Our target was a universal stress protein family member from Fulvivirgaceae: MRKTILIPTDFTITPLLLLKHVAATSAVELDVIFLYCTSLPDSITDLLFYSPKKIIEAAVTTAFSEGCAVIQNKYPEKIQSIRFELFHARSVDAFQIMAEMNGIDEAILAHTPAASRKQSFDPAPIIRKSAVPFREVDLESHAYAPERDLLTELFVSAV

We started from this 64-residue minibinder: HPEFFKRVYQKVMTVDKKEGLKRVLKFYREFQKLEKETEDPEIKKIAQNGKELLKILRDYLANN

Predicted starting complex, target first:
Amino acid sequence: MRKTILIPTDFTITPLLLLKHVAATSAVELDVIFLYCTSLPDSITDLLFYSPKKIIEAAVTTAFSEGCAVIQNKYPEKIQSIRFELFHARSVDAFQIMAEMNGIDEAILAHTPAASRKQSFDPAPIIRKSAVPFREVDLESHAYAPERDLLTELFVSAV
Amino acid sequence: HPEFFKRVYQKVMTVDKKEGLKRVLKFYREFQKLEKETEDPEIKKIAQNGKELLKILRDYLANN
Repeated sequence: MRKTILIPTDFTITPLLLLKHVAATSAVELDVIFLYCTSLPDSITDLLFYSPKKIIEAAVTTAFSEGCAVIQNKYPEKIQSIRFELFHARSVDAFQIMAEMNGIDEAILAHTPAASRKQSFDPAPIIRKSAVPFREVDLESHAYAPERDLLTELFVSAV
Repeated sequence: HPEFFKRVYQKVMTVDKKEGLKRVLKFYREFQKLEKETEDPEIKKIAQNGKELLKILRDYLANN
């Protein structure tokens, strides 16, 4: 059985920890979509040069890309694909349409809210109000999680 | 194909927001099917451009 999951990304370690957690605990194969949420350009000049591929390429750091590869190599039978998608709306209705367009079965959220960057926003409040199934992962859960997550951070940063 | 995409735009943008978003999804699925089924590389490119237009219209309509 196979699921398409959505993980919001700001290209920090948090989405990588979510990916690792889901891959480690999943009973099924996963197609992964990292969702990058930014404002849509509203000037004519910016819209003329609008390119989703270039926006994603500029945002994905080498460290994040290598982190994805390391996690995928650790769970090769679980993670079938990783891709990126842009989203420029702040409405529940638009999010639900995006989820249908991409066949999203479940969104994976961090329990602790992420800080927004200047050009991006956290879609978690929108996702929580939507009809799209979601679950929250406590990256600091039970007594040993922080110390084991330190090994995860060293694993990601070793790239 | 400017006139074709102008008609797609009009069908999405000249109705209320909820109906517009439903049409975005409908047309996206039609372009997706066309992209998959066509053997003509020019029509495949039109379908790909249609999908990208509809992603933009989805988010623009939602914000306005």

The site combined a target helix carrying Asp93, Ile97, Glu100 and Met101, a strand from Glu85 to Phe87, and neighboring loops. The binder's second helix lay against that helix, while its third also reached the strand and loops. All the structures and outcomes here were computed, and none was measured. Replacements were always in the binder, and each candidate was compared with the parent sequence, the best design up to that point.

## Candidate 1

With methionine in place of Val24 and leucine in place of Ile56, the binder's hold was predicted to tighten. Leu56 rested against target Tyr50, as isoleucine had, and Met24 only grazed target Met101. Binder Leu21 gained packing against target Ile97, which may have helped. Both replacements were carried forward.

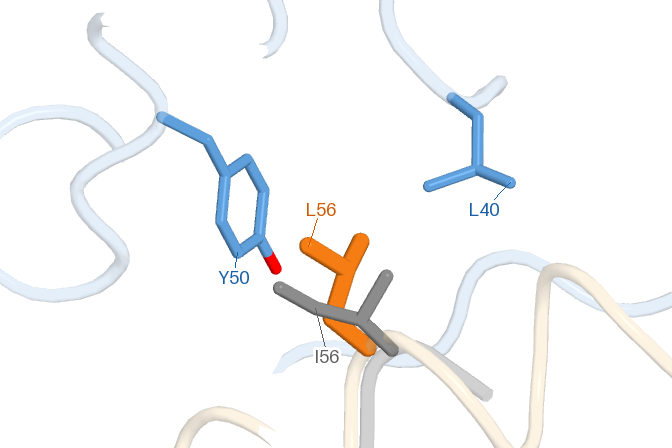
Leucine in place of Ile56 near target Leu40 and Tyr50, with the old side chain gray, the new one orange and the target's residues blue. Throughout, dashed lines are the polar contacts of just the one model drawn; the text goes by what most predictions agree on, which may be fewer bonds.

## Candidate 2

Tryptophan in place of Leu25, with leucine in place of Arg58, gave a large loss in predicted affinity. Both original residues had pressed against target Ile97 and Met101, and the candidate could not be placed reliably. A bulky ring and a shorter side chain may have fitted that shared patch poorly.

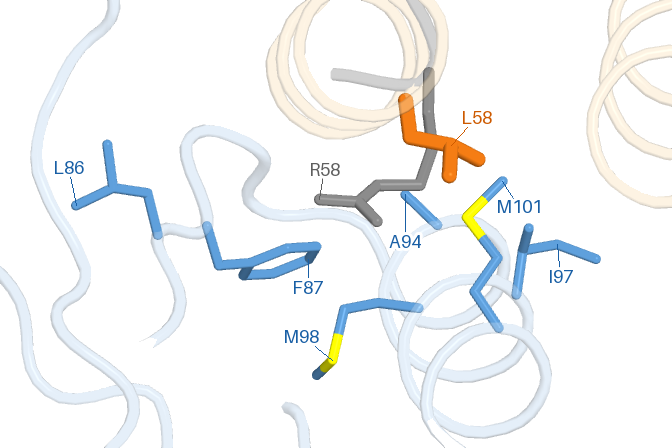
Leucine in place of Arg58, laid onto the parent's pose, with target Phe87, Ile97, Met98 and Met101.

## Candidate 3

Our model estimated that valine in place of Leu25 and tryptophan in place of Leu56 greatly diminished binding. No dependable complex emerged. Valine may have fallen short of the target helix, or tryptophan may have crowded target Tyr50.

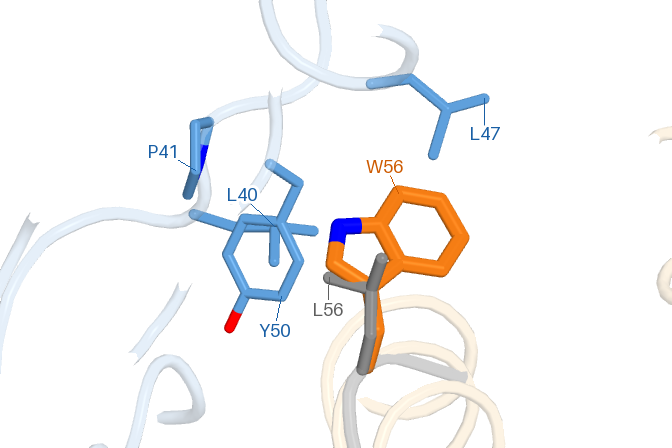
Tryptophan in place of Leu56, with target Leu40, Pro41, Leu47 and Tyr50.

## Candidate 4

Putting phenylalanine in place of Arg58 and valine in place of Asn63 hurt predicted binding badly. Arg58 had lain along the target helix, and Asn63 had hydrogen-bonded to the backbone of target His88, something a valine side chain cannot do. The new arrangement was too uncertain to interpret.

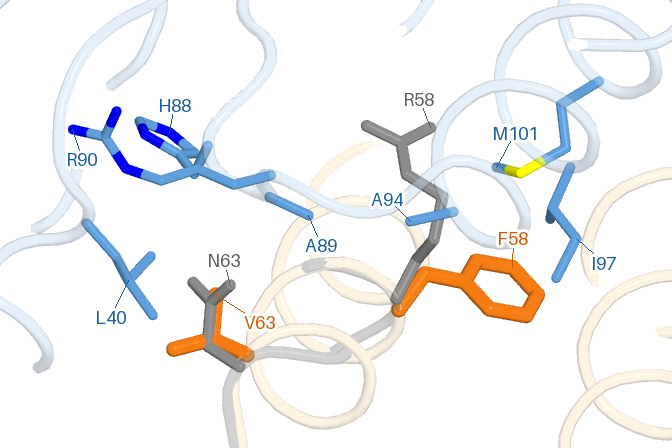
Phenylalanine in place of Arg58 and valine in place of Asn63, with target His88, Ala89, Ile97 and Met101.

## Candidate 5

The computed consequence of tyrosine in place of Arg58 and threonine in place of Asp59 was weakened binding. Asp59 had fitted against target Phe87, His88 and Ala89, hydrogen-bonding to the His88 backbone. Disturbing that fit and Arg58's packing together may explain why no convincing placement was found.

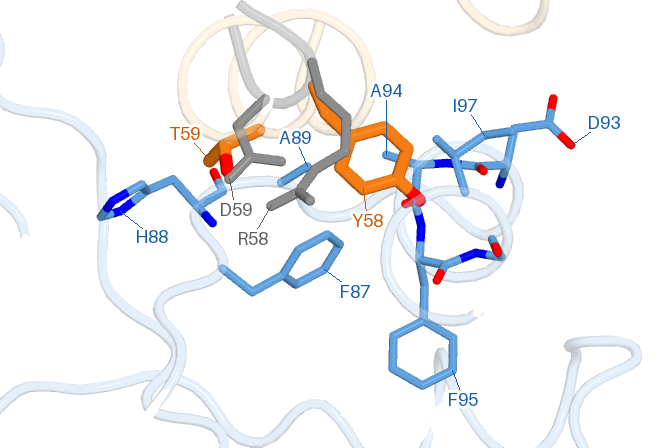
Tyrosine in place of Arg58 and threonine in place of Asp59, laid onto the parent's pose, with target Phe87, His88, Ala89 and Ile97.

## Candidate 6

Given leucine in place of Phe5, tryptophan in place of Leu21, valine in place of Leu56 and glycine in place of Ala62, the modelled hold tightened. Trp21 added target Ala94 to the contacts leucine had made, Val56 stayed on target Tyr50, and the Gly62 backbone formed a hydrogen bond to target Ser91. Perhaps losing a methyl group allowed a closer approach. Position 5 had no consistent partner. All four entered the parent sequence, their contributions unresolved.

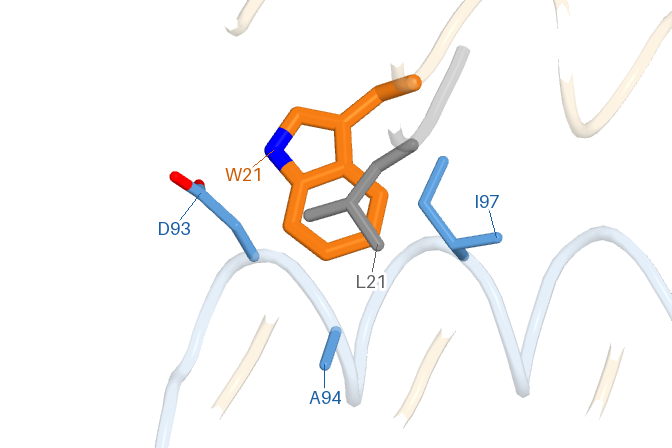
Tryptophan in place of Leu21, with target Asp93, Ala94 and Ile97.

## Candidate 7

Phenylalanine in place of Pro2, with leucine in place of Tyr28, brought a steep loss in computed affinity. The binder's position became uncertain. Pro2 had made no lasting contact, so suspicion fell on losing the Tyr28 ring from target Met101, since aromatic rings pair well with methionine.

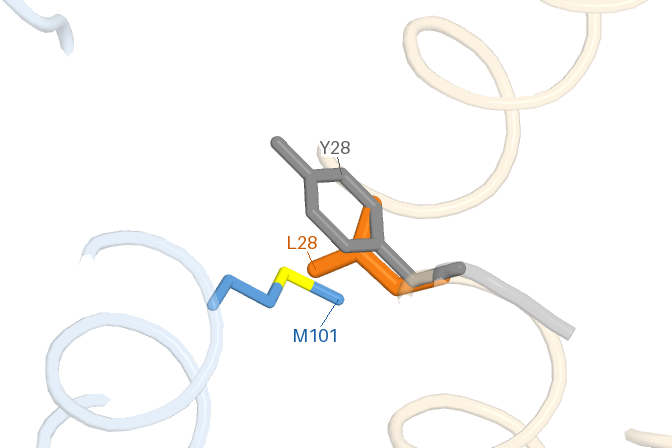
Leucine in place of Tyr28, laid onto the parent's pose, with target Met101.

## Candidate 8

Our model estimated that glycine in place of Gln32, arginine in place of Lys55, glutamate in place of Asp59 and methionine in place of Tyr60 diminished binding. The binder sat differently, with none of the four steadily engaged. Gone were Lys55's salt bridge to target Glu85, Asp59's bond to target His88 and Tyr60's contact with target Leu40. The charges were preserved, which suggested that geometry mattered too.

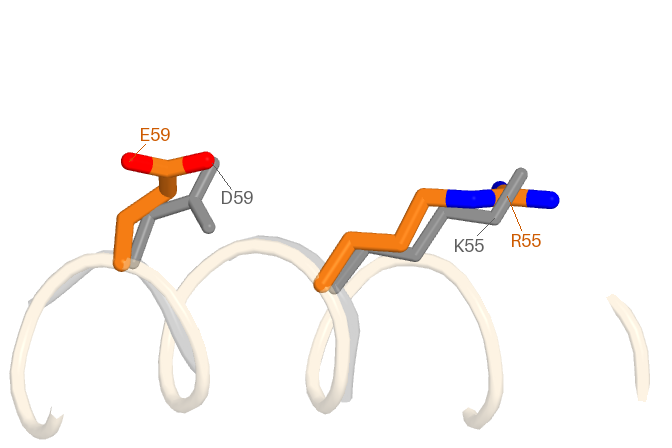
Glutamate in place of Asp59 and arginine in place of Lys55, with the parent laid onto the candidate's pose.

## Candidate 9

Introducing arginine in place of Lys6, valine in place of Met24, methionine in place of Ile46 and aspartate in place of Glu52 helped predicted binding. Asp52 settled against target Pro52, which glutamate had only brushed. Val24 stayed on target Met101, Arg6 skimmed target Leu48, and Met46 had no regular partner.

Elsewhere, binder Tyr9 reached target Ile44, binder Val56 reached target Leu47, and binder Arg58 hydrogen-bonded to the backbone of target Leu86. These gains apparently outweighed losing Arg58's contact with target Phe87 and Gly62's bond to target Ser91. This became the parent sequence.

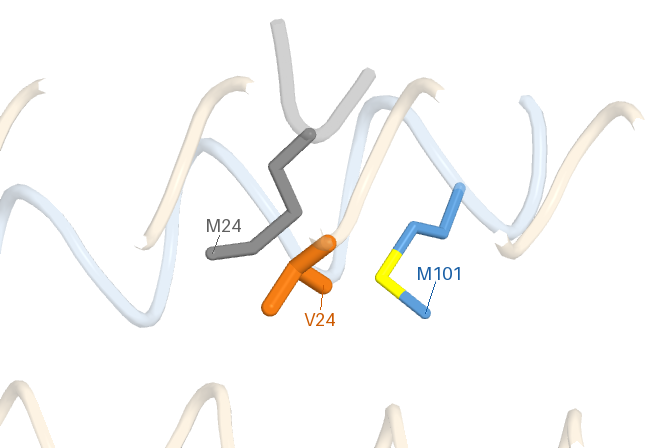
Valine in place of Met24, with target Met101.

## Candidate 10

Alanine in place of Pro2, proline in place of Leu5, arginine in place of Tyr28 and asparagine in place of Asp59 resulted in severely weakened binding in the model. The binder shifted, taking position 28 off target Met101 and position 59 off target His88. Either loss could have mattered, and proline may also have disturbed the first helix.

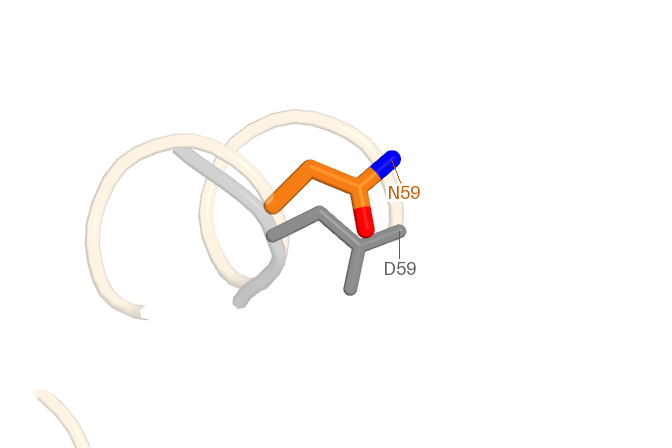
Asparagine in place of Asp59, with the parent laid onto the candidate's pose.

## Candidate 11

With lysine in place of Gln32 and isoleucine in place of Val56, the hold was expected to loosen sharply. Position 32 still just grazed target Met101. Ile56 kept target Leu47 and Tyr50 but lost Leu40, and binder Tyr9 left target Ile44. These modest shifts hardly explained so large a drop.

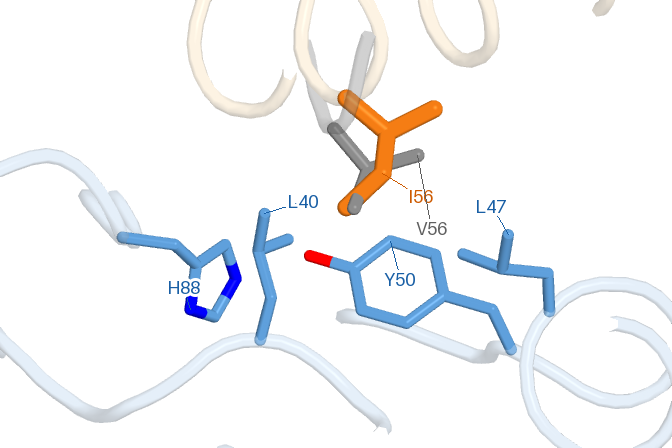
Isoleucine in place of Val56, with target Leu40, Leu47, Tyr50 and His88.

## Candidate 12

Leucine in place of Trp21, with isoleucine in place of Val56, showed a loss in predicted affinity. Leu21 gave up target Ala94, and Ile56 lost target Leu40 and Leu47, keeping only Tyr50. Packing against target Ile44 and Pro52 disappeared too. Gains elsewhere, including Gly62's restored hydrogen bond, apparently did not compensate.

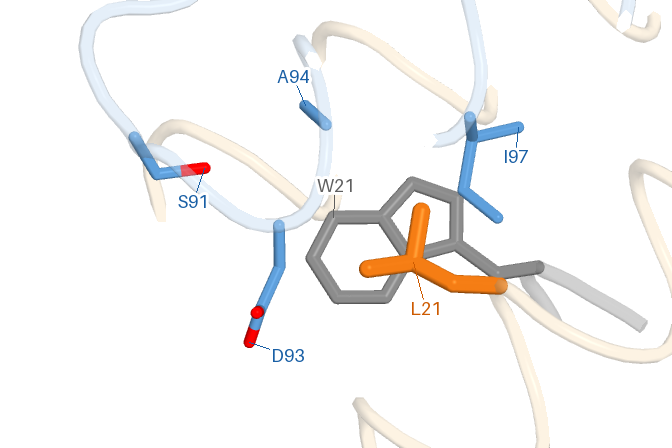
Leucine in place of Trp21, with target Ser91, Asp93, Ala94 and Ile97.

## Candidate 13

Our model estimated that arginine in place of Gln10 and leucine in place of Trp21 boosted binding. Position 10 had no stable contact before or after, and Leu21 retained only target Ile97. However, binder Leu25 gained target Met101, and binder Gly62 bonded to target Ser91. Since the previous candidate also had Leu21, Ile56 looked like the liability there, although Arg10 could have contributed here. Both new replacements were kept.

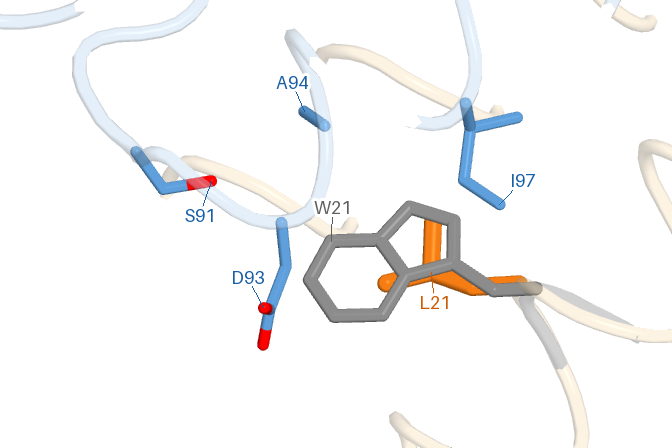
Leucine in place of Trp21, beside target Ser91, Asp93, Ala94 and Ile97.

## Candidate 14

Putting glutamine in place of Lys55 and threonine in place of Asp59 hurt modelled binding greatly. No trustworthy arrangement appeared. Neutral glutamine could not form the salt bridge to target Glu85, and threonine may have missed the backbone of target His88.

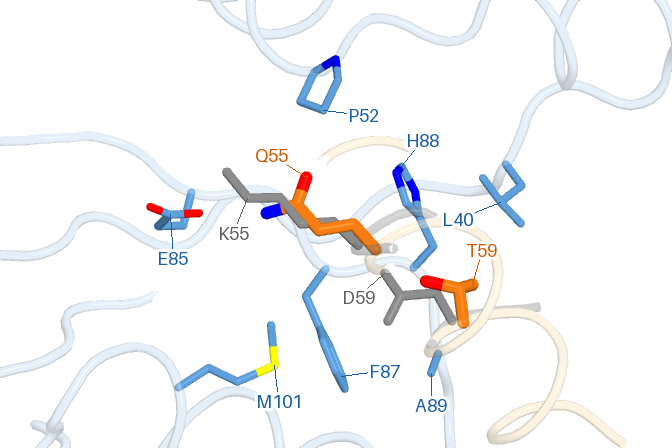
Threonine in place of Asp59 and glutamine in place of Lys55, with target Glu85, Phe87, His88 and Ala89.

## Candidate 15

The predicted consequence of arginine in place of Leu25, aspartate in place of Leu53, glutamate in place of Lys55 and leucine in place of Asn63 was drastically weakened binding. Without a reliable structure, we could only infer why. Charges replaced leucines near target Met101, Leu47 and Leu48, and Glu55 would have faced the like charge of target Glu85. Leucine also lacked the amide through which Asn63 had bonded to the backbones of target His88 and Arg90.

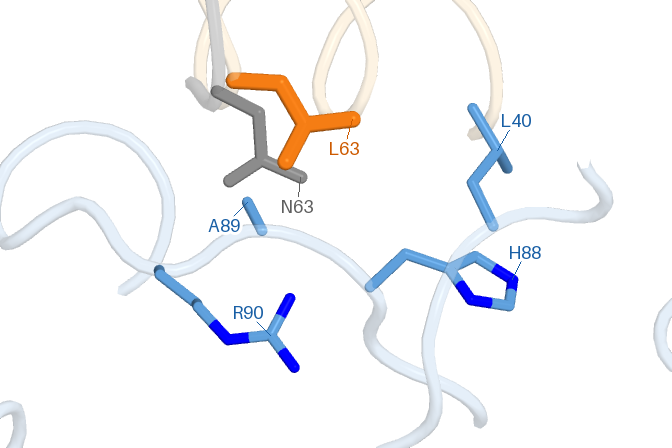
Leucine in place of Asn63, with target Leu40, His88, Ala89 and Arg90.

## Candidate 16

Given isoleucine in place of Val24, leucine in place of Arg29, isoleucine in place of Val56 and tryptophan in place of Asn63, the computed hold loosened greatly. The binder's placement was unresolved. Val24 and Arg29 had touched the target only lightly, so the likelier causes were the loss of Asn63's hydrogen bonds and an altered fit against target Leu47 and Tyr50.

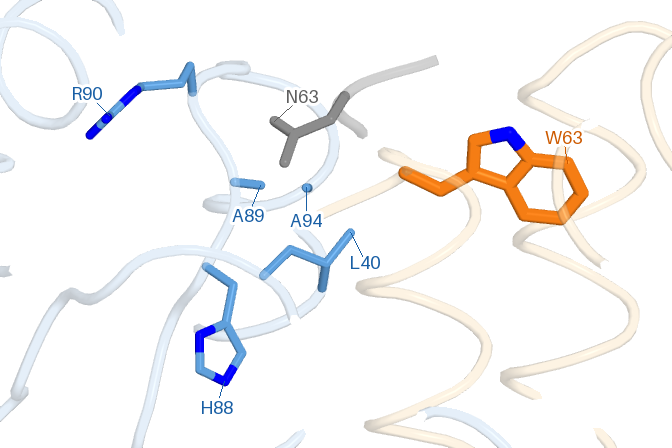
Tryptophan in place of Asn63, laid onto the parent's pose, with target His88, Ala89 and Arg90.

## Candidate 17

Lysine in place of Tyr9, with aspartate in place of Asn49, produced a gain in predicted affinity. Position 9 moved from target Ile44 to Leu48, plausibly using lysine's hydrocarbon stem, while position 49 remained without a steady partner. Binder Lys18 regained a salt bridge to target Asp93, and binder Leu21 again leaned on that residue. Both replacements were carried forward.

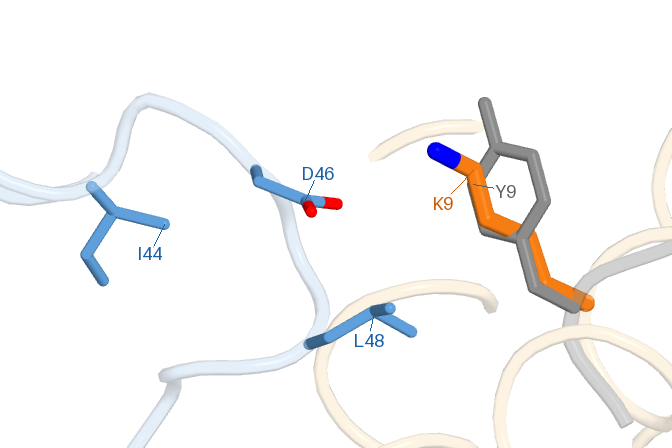
Lysine in place of Tyr9, with target Ile44, Asp46 and Leu48.

## Candidate 18

Our model estimated that methionine in place of Tyr28 and lysine in place of Arg58 sharply diminished binding. The binder took another position, and both sites lost their packing against the target helix, along with Arg58's bond to target Leu86. Keeping one residue hydrophobic and the other positive was evidently not enough.

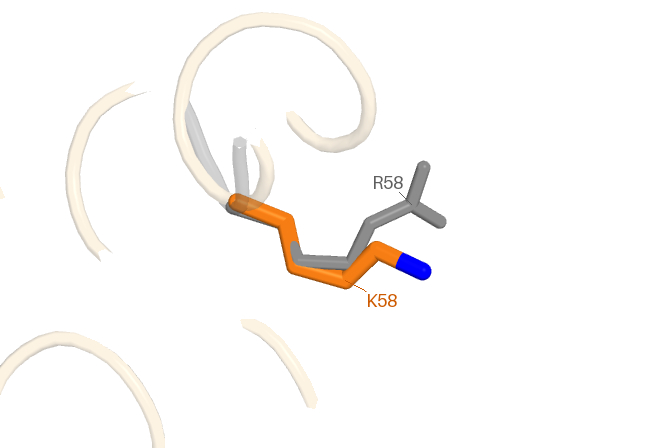
Lysine in place of Arg58, with the parent laid onto the candidate's pose.

## What the predictions favored

Candidate 17 was the best overall, predicted to bind far better than the start, with a confidently modelled interface: HPEFLRRVKRKVMTVDKKEGLKRVLKFYREFQKLEKETEDPEIKKMAQDGKDLLKVLRDYLGNN

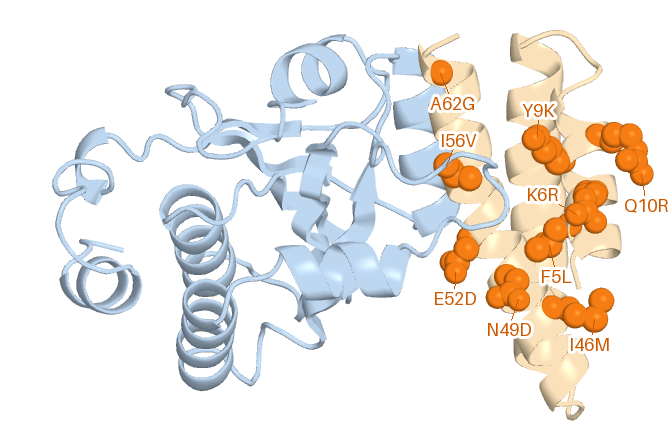
The final complex, with the target pale blue, the binder pale orange and the side chains that differ from the start as orange spheres.

Against the target helix, the predictions favored hydrophobic cover for Ile97 and Met101, supplied by binder Leu21, Leu25 and the aromatic Tyr28, with binder Lys18 pairing with target Asp93. At the target loop carrying Leu47, Leu48, Tyr50 and Pro52, they favored a compact valine at binder position 56, supported by binder Lys9, Asp52 and Leu53.

Along the target strand and the loop after it, they favored precise polar partners. Binder Lys55 supplied a positive charge for target Glu85, while binder Asp59 and Asn63 hydrogen-bonded to the target backbone around His88. Binder Arg58 linked two regions, bonding to the backbone of target Leu86 while lying against the target helix.

The predictions argued against returning isoleucine to binder position 56, and against replacing binder Leu25, Tyr28, Lys55, Arg58, Asp59 or Asn63. None of these was tested alone, but every candidate that made such a replacement lost predicted affinity, even when the new side chain looked chemically similar.